The starting design is a 122-residue nanobody modelled against a bacterial MarR-type helix-turn-helix protein.

Target: MSPSSVKPSTARNQVNVIDLKKLDPLDDALALMYFGWRGMTRAADEYLATVGLSRVHHRILYAVLRGDGITMSDLLAILQISKQALHRPMKQLLDEGYVAVKRDPARHRFKILELTPAGRTVERIASGHERKIMARAFKKAGAGSQAAWSAVMAEAARD

Starting nanobody: QVQLQESGGGLVQAGGSLRLSCAAAGRTSSLVEIGWFRQAPGKEREFVGTMRWSTGRTYYADSVKGRFIISRDNAKNTVYLQMNSLKPEDTAVYYCAASNWLFRTPDLVNYWGQGTQVTVSS

Folding the sequences together gives this model.
């Protein structure tokens, strides 16, 4: 039924475009990047949902906290999203009291973002869930794994 | 893409001053920070200082604070590193660095210049 036999089902399972027996060894690395990200963020996302927030909100909170007085323009550059995509999640964070806008004390014409105490609490809890998973993964993978992981990820992120 | 080109390196006596320039070209509107690292022979690249592209706010490593000043011109496409009160320990290749993220380590830098040598003689 293969091309040289009468078992058509087995022969017909082979596809010209994709040879499943010859998958590139790096395809597992691509899959692991996606599944690893999903696994790392799952508990944080479950927490965020309990306070009505999602992944994009945590990205905003994280960048604002670590950015030490970033502008809206800085935030767009950091997140690599459009103004339209930022508008609704940012409005929610402002309206619900997680983020505040203030004038930069050193350069008064600039408005900067900072987290309120409530915003800091949400960010710390969400990041705490992610750090816990990453710490466990590095420990299980053994000594040197975090350094190797960091080197790979830094190279992949380089423009 | 952003391209960075340093200039201004050279030999200077201890206690002297030198000004480095970094010309930035390309899609600079996506930059969050631009700044400087240095690498002495046999050592890893170390953070020197950075400027927030939008506001001009600066931050410096403790070893250079008060002696080095990052600025940029009104055209906003060239960043300077003014190095004052230079010490032999400041001898290194100086690299302009830029990123669409906040950086204090080389791993978070997206774009590097080619480097310019600074030598401080005693």
């Amino acid at each position: 039924m293969s091309p040289s036999s009468v078992k058509p089902s087995t022969a017909r399972n082979q596809v010209n475009v994709i040879d499943l027996k010859k998958l590139d060894p790096l395809d597992d690395a691509l899959a692991l990047m996606y599944f690893g990200w999903r696994g790392m963020t799952r508990a944080a996302d479950e927490y965020l949902a309990t306070v009505g927030l999602s992944r994009v909100h945590h990205r905003i909170l994280y960048a604002v906290l670590r950015g030490d007085g970033i502008t809206m323009s800085d935030l767009l550059a950091i997140l690599q999203i459009s103004k339209q995509a930022l508008h609704r999640p940012m409005k929610q964070l402002l309206d619900e009291g997680y983020v505040a806008v203030k004038r930069d004390p050193a350069r008064h014409r600039f408005k900067i973002l900072e987290l309120t105490p409530a915003g800091r609490t949400v960010e710390r809890i969400a990041s705490g869930h992610e750090r816990k998973i990453m710490a466990r993964a590095f420990k299980k993978a053994g000594a040197g794994s975090q350094a190797a992981w960091s080197a790979v990820m830094a190279e992949a992120a380089r423009d | 893409q952003v391209q960075l080109q340093e200039s201004g390196g050279g030999l200077v006596q201890a206690g002297g001053s030198l000004r480095l320039s970094c010309a930035a070209a390309g899609r600079t509107s996506s930059l969050v920070e631009i700044g400087w690292f240095r690498q002495a022979p046999g050592k890893e690249r170390e953070f020197v200082g950075t400027m927030r592209w939008s506001t001009g706010r600066t931050y410096y490593a403790d070893s250079v604070k008060g002696r080095f000043i990052i600025s940029r011109d009104n055209a906003k496409n060239t960043v300077y590193l003014q190095m004052n009160s230079l010490k032999p320990e400041d001898t290194a290749v100086y690299y302009c660095a830029a990123s669409n993220w906040l950086f204090r380590t080389p791993d978070l830098v997206n774009y590097w210049g080619q480097g310019t040598q600074v030598t401080v003689s005693s």

Numbering runs sequentially along each chain, without an antibody scheme. In the nanobody's CDR1, V32 rests on the target's I78. CDR2 hydrogen bonds to the target's G67, D68, D74 and R107. In CDR3, W101 and L102 lie against the target's helical surface, while Y111 reaches the target's last residue, D159.

All structures and binding outcomes here are computed, and none has been measured. Each variant mutates the running best, initially this nanobody, and is compared with it.

## Variant 1: T55S/P106R

The binder's T55 touches the target's F110 and makes a backbone hydrogen bond to its R107. P106 has no stable contact.

I'd call T55S/P106R about neutral for predicted binding, so the starting design stays. S55 keeps the backbone bond and trades the target's F110 for hydrogen bonds to its D74, an exchange that may roughly balance. R106 finds no lasting partner.

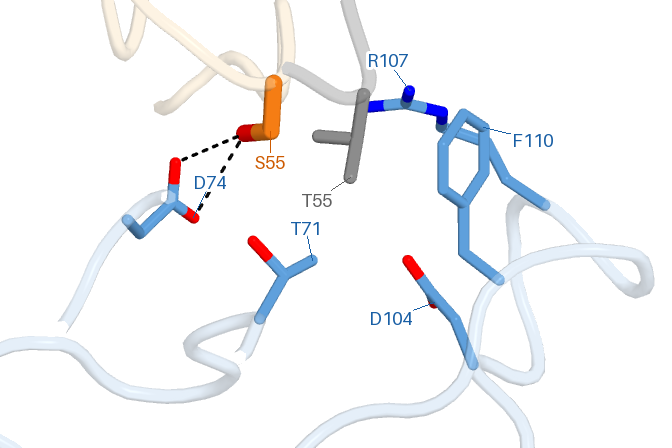
T55S near the target's D74, R107 and F110, with the old side chain gray, the new one orange and target residues blue. Dashes in these pictures mark polar contacts in a single prediction; a bond that most other predictions lack is treated as absent in the text.

## Variant 2: T55E/W101I

T55E changes the same neighbor of the target's F110. W101I replaces the large ring lying across the target's Y62, A63 and I78.

The predicted outcome is a large loss of affinity, and the pair is dropped. The model cannot place this variant reliably. Isoleucine may cover too little surface, or glutamate may be repelled by the target's nearby D74 and D104.

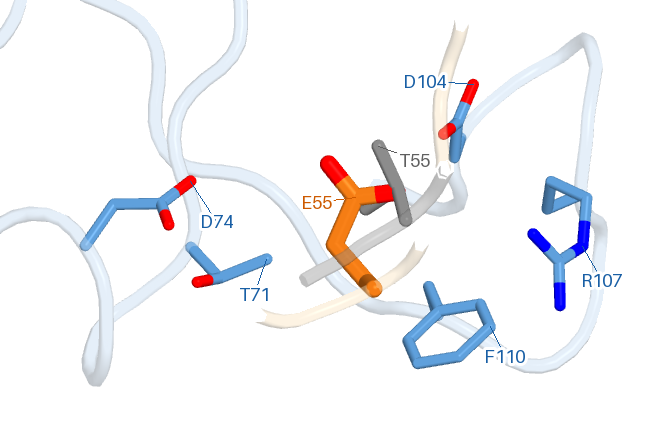
T55E with the target's T71, D74, D104, R107 and F110.

## Variant 3: V32G/R52H

The binder's V32 touches the target's I78. R52 lies against the target's D74 and hydrogen bonds to its G67 backbone.

Modelled binding worsens sharply, so neither mutation stays. The pose is again uncertain, but glycine removes a nonpolar side chain, and histidine lacks arginine's reach and dependable charge. Either could matter.

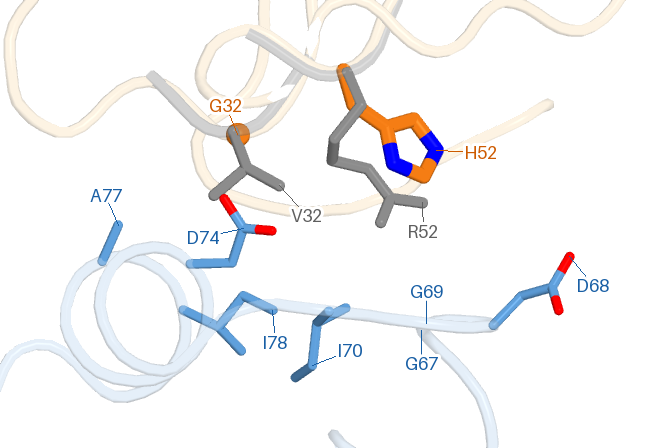
V32G/R52H laid onto the earlier design's pose, near the target's G67, D74 and I78.

## Variant 4: S30R/N110W

Both old residues sit at the fringe: S30 grazes the target's A77, and N110 grazes its A157, R158 and D159.

I'd call S30R/N110W a predicted winner, and it becomes the running best. R30 only brushes the target, but W110 settles against the target's A157 and R158, and the binder's P106 and V109 gain backbone hydrogen bonds to R158. A better-seated CDR3 is a plausible reason, though the mutations are not tested separately.

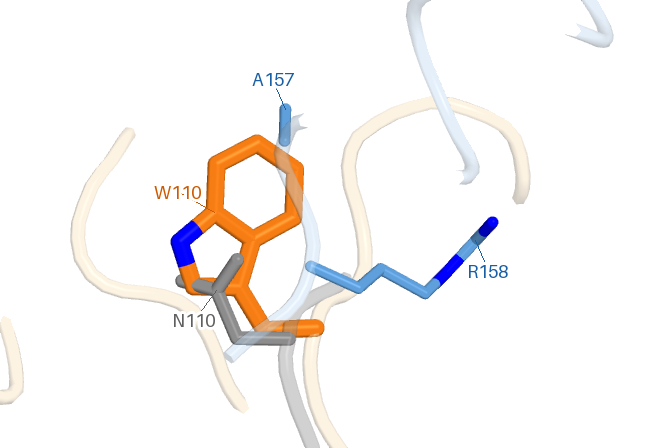
N110W beside the target's A157 and R158.

## Variant 5: T55I/D107L

The binder's T55 still meets the target's R107 and F110. The binder's D107 makes glancing contact with the target's A154 and R158.

The prediction is a gain of affinity, and both mutations carry forward. I55 keeps threonine's contacts, while L107 now nestles against the target's A154. Nonpolar side chains probably suit these phenylalanine and alanine neighbors better, and they avoid the cost of pulling polar groups away from water.

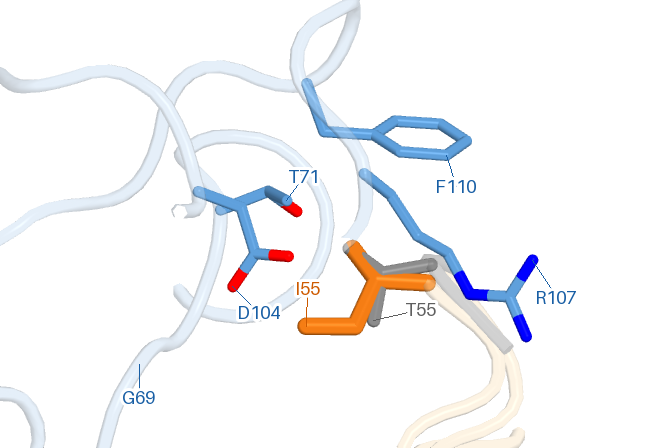
T55I near the target's R107 and F110.

## Variant 6: L31M/W110I

The binder's L31 has no persistent contact, and W110 lies on the target's A157 and R158.

Computed binding improves, making this the running best. M31 skims the target's A77, and I110 keeps only the contact with R158. In CDR2, R52 gains a salt bridge to the target's D74, R57 leans on its D68, and G56 gains a backbone bond to its R107. These indirect changes may explain more than the mutated side chains do.

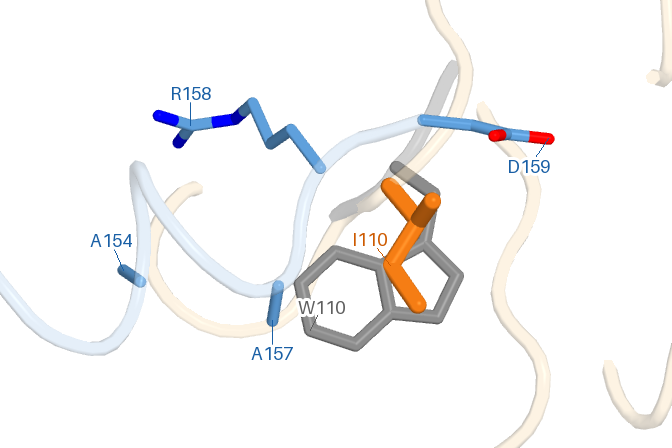
W110I beside the target's A154, A157, R158 and D159.

## Variant 7: G56W/W101F

The binder's G56 bonds through its backbone to the target's R107. W101 now spans the target's Y62, A63, R66, G67 and I78.

I'd call G56W/W101F a heavy loser for predicted binding, and it is discarded. W56 touches the target's R107 without the hydrogen bond, and F101 retains only its Y62 and I78. The salt bridges from the binder's R52 to D74 and R57 to D68 also vanish. The smaller ring probably underfills its patch, while the added bulk may shift CDR2.

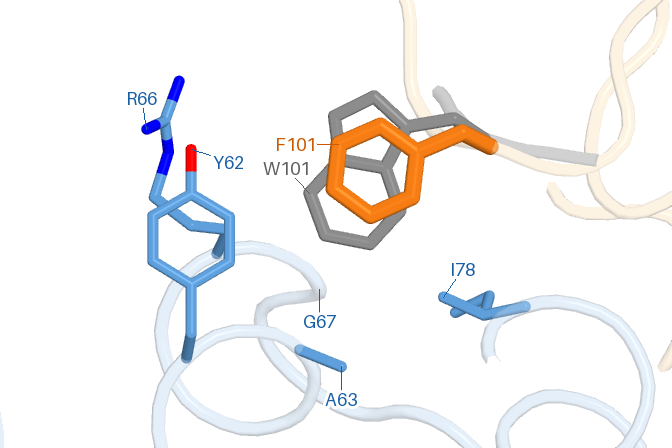
W101F with the target's Y62, A63, R66, G67 and I78.

## Variant 8: R52S/G56L

The binder's R52 pairs with the target's D74 and bonds to its G67 and D68 backbone. G56 meets the target's R107.

The predicted outcome is a steep loss of affinity, so the running best stands. L56 keeps the backbone bond and rests on the target's R107, but S52 holds nothing steadily, and R57 loses its salt bridge to the target's D68. Serine is likely too short to replace arginine's network.

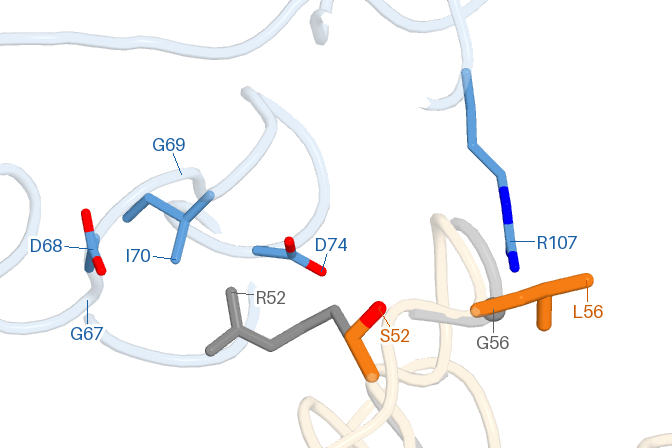
R52S/G56L near the target's G67, D68, D74 and R107.

## Variant 9: V32Y/I110W

The binder's V32 sits against the target's D74 and I78, and I110 against its R158.

Modelled binding worsens, and the variant is set aside. Y32 adds contact with the target's I70 and a bond to its G67 backbone, while W110 regains its A157. However, R30 loses a hydrogen bond it had formed with the target's Q80, and W101 loses the target's Y62. The larger side chains may gain contacts by displacing their neighbors.

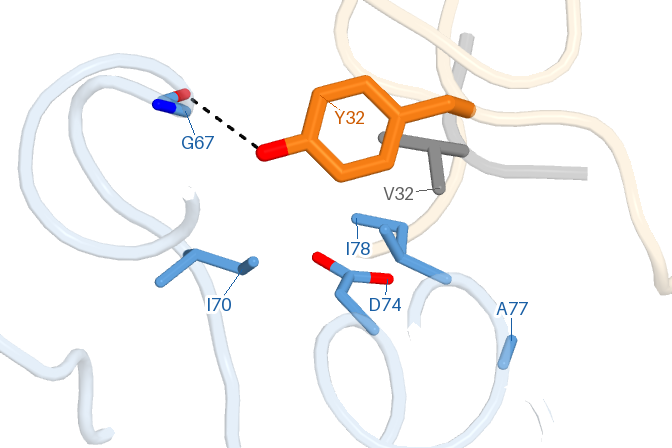
V32Y among the target's G67, I70, D74, A77 and I78.

## Variant 10: I55S/I110H

The binder's I55 meets the target's R107 and F110, and the binder's I110 rests on the target's R158.

I'd call I55S/I110H a loser by a wide predicted margin, and it goes no further. S55 keeps the same partners, H110 shifts to the target's A157, and R57 loses its salt bridge to the target's D68. Serine at 55 was tolerated in variant 1, which casts suspicion on histidine, although the background differs and serine now replaces isoleucine.

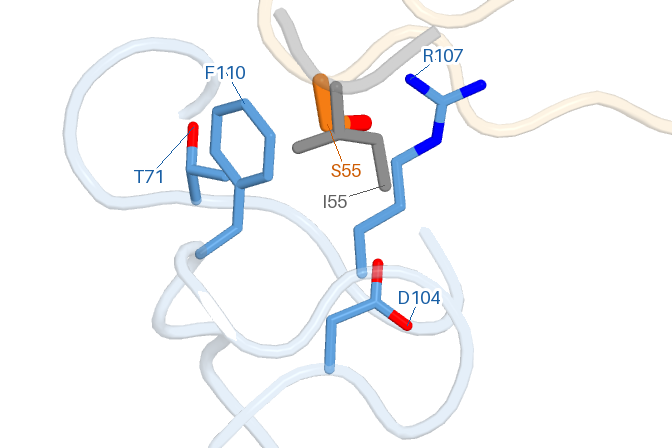
I55S with the target's T71, D104, R107 and F110.

## Variant 11: R30Y/W101Y

The binder's R30 hydrogen bonds to the target's Q80, and W101 covers the patch formed by its Y62, A63, R66, G67 and I78.

The prediction is a loss of affinity, so both are left behind. Y30 moves onto the target's A77, Y101 holds only its I78, and R52 loses its salt bridge. As with phenylalanine, a single aromatic ring seems unable to match tryptophan's coverage.

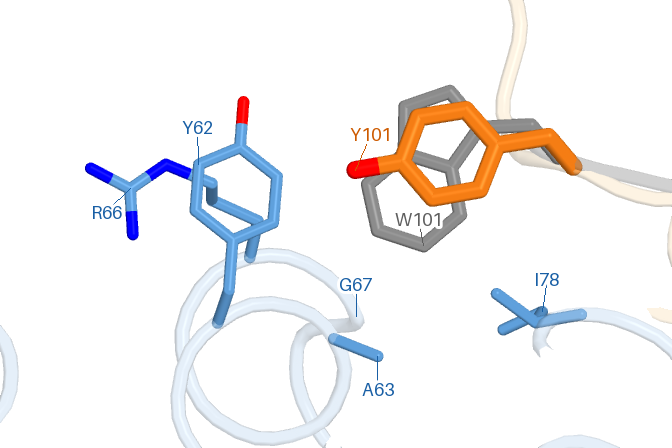
W101Y beside the target's Y62, A63, R66, G67 and I78.

## Variant 12: I55L/Y111S

The binder's I55 contacts the target's R107 and F110, while Y111 lies against its D159.

Computed binding falls sharply, and the running best is unchanged. L55 adds the target's T71, D104 and I112 to its partners, but S111 has no regular contact. R52 and R57 lose their salt bridges to the target's D74 and D68, despite new ones from R57 to its D104 and R30 to its D159. Leucine may reposition CDR2, or the missing ring may loosen CDR3.

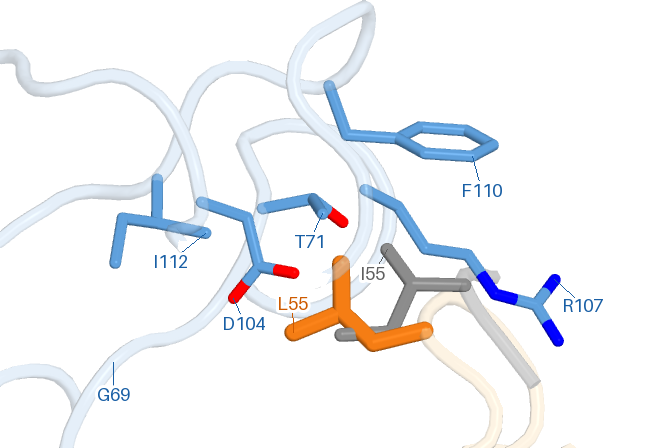
I55L among the target's T71, D104, R107, F110 and I112.

## Variant 13: G56S/N100D

The binder's G56 makes its backbone bond to the target's R107. N100 lightly touches the target's A77, I78 and Q80.

I'd call G56S/N100D a big loser for predicted binding, and it is not kept. D100 gains a hydrogen bond to the target's Q80, but S56 only grazes its R107, and both CDR2 salt bridges disappear. Since even serine accompanies this disruption, the loop may rely on backbone angles that glycine adopts most easily.

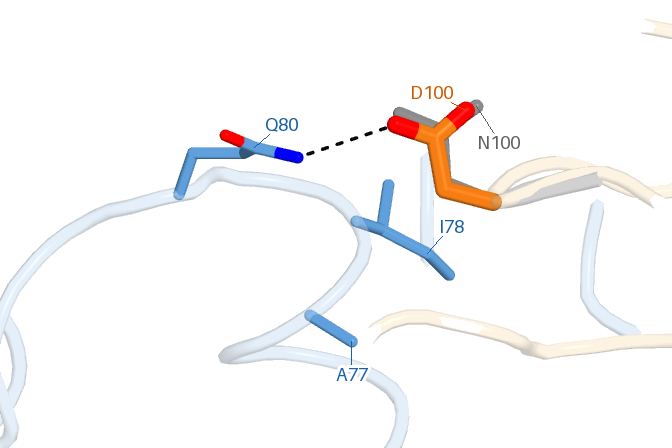
N100D near the target's A77, I78 and Q80.

## Variant 14: R57H/Y111T

The binder's R57 grips the target's D68 through packing, a salt bridge and a bond to its backbone. Y111 rests on the target's D159.

The predicted outcome is a large drop in affinity, and the pair is rejected. H57 bonds to the target's D104 instead, and T111 to its D159, while W101 loses the target's Y62 and G67. These hydrogen bonds probably cannot replace a charge pair and an aromatic surface.

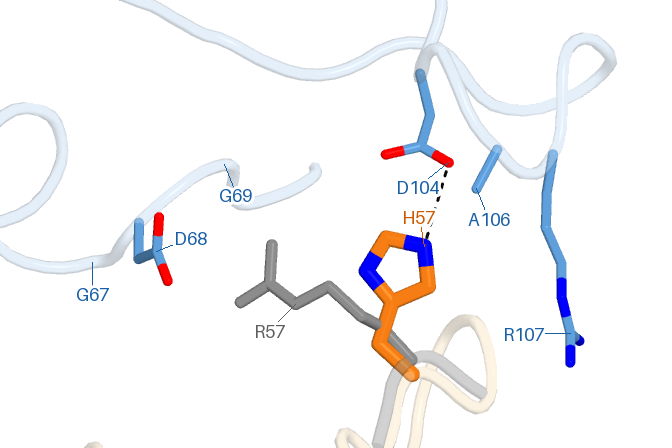
R57H near the target's D68, D104 and R107.

## Variant 15: G56L/L107H

The binder's G56 bonds to the target's R107, and the binder's L107 lies against the target's S150 and A154.

Modelled binding worsens, so the running best stays. L56 touches the target's R107 without the backbone bond, H107 keeps only its A154, and R52 again loses its salt bridge. A disturbed CDR2 and a more polar side chain on the target's helix could both contribute.

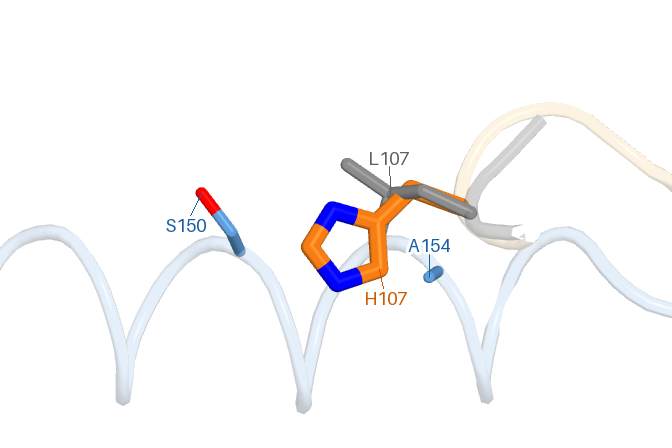
L107H beside the target's S150 and A154.

## The best design

Variant 6 is the best overall, carrying S30R/L31M/T55I/D107L/N110I. Its interface is modelled with confidence, and it is predicted to bind far better than the start.

Final nanobody: QVQLQESGGGLVQAGGSLRLSCAAAGRTSRMVEIGWFRQAPGKEREFVGTMRWSIGRTYYADSVKGRFIISRDNAKNTVYLQMNSLKPEDTAVYYCAASNWLFRTPLLVIYWGQGTQVTVSS

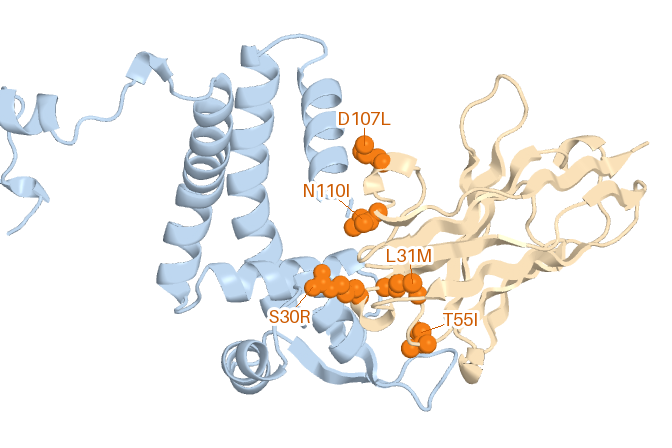
The final complex, with the target pale blue, the binder pale orange and side chains that differ from the start as orange spheres.

## What this target wants

Every mutation came with a partner, so these preferences are inferences. The predictions favor a polar CDR2, with R52 and S54 engaging the target's D74 and R57 holding its D68. Glycine at binder position 56 appears to support this arrangement, with isoleucine at 55 beside the target's F110.

They also favor tryptophan at binder position 101 across the target's Y62, A63, R66, G67 and I78, with compact V32 nearby and R30 reaching the target's Q80. Toward the target's C-terminus, nonpolar and aromatic side chains fare best: the binder's L107 on S150 and A154, I110 on R158, and Y111 on D159.

The predictions argue against shortening either CDR2 arginine, adding a side chain at binder position 56, or shrinking W101 or Y111. Extra contacts are a poor guide when they come at the expense of these established ones.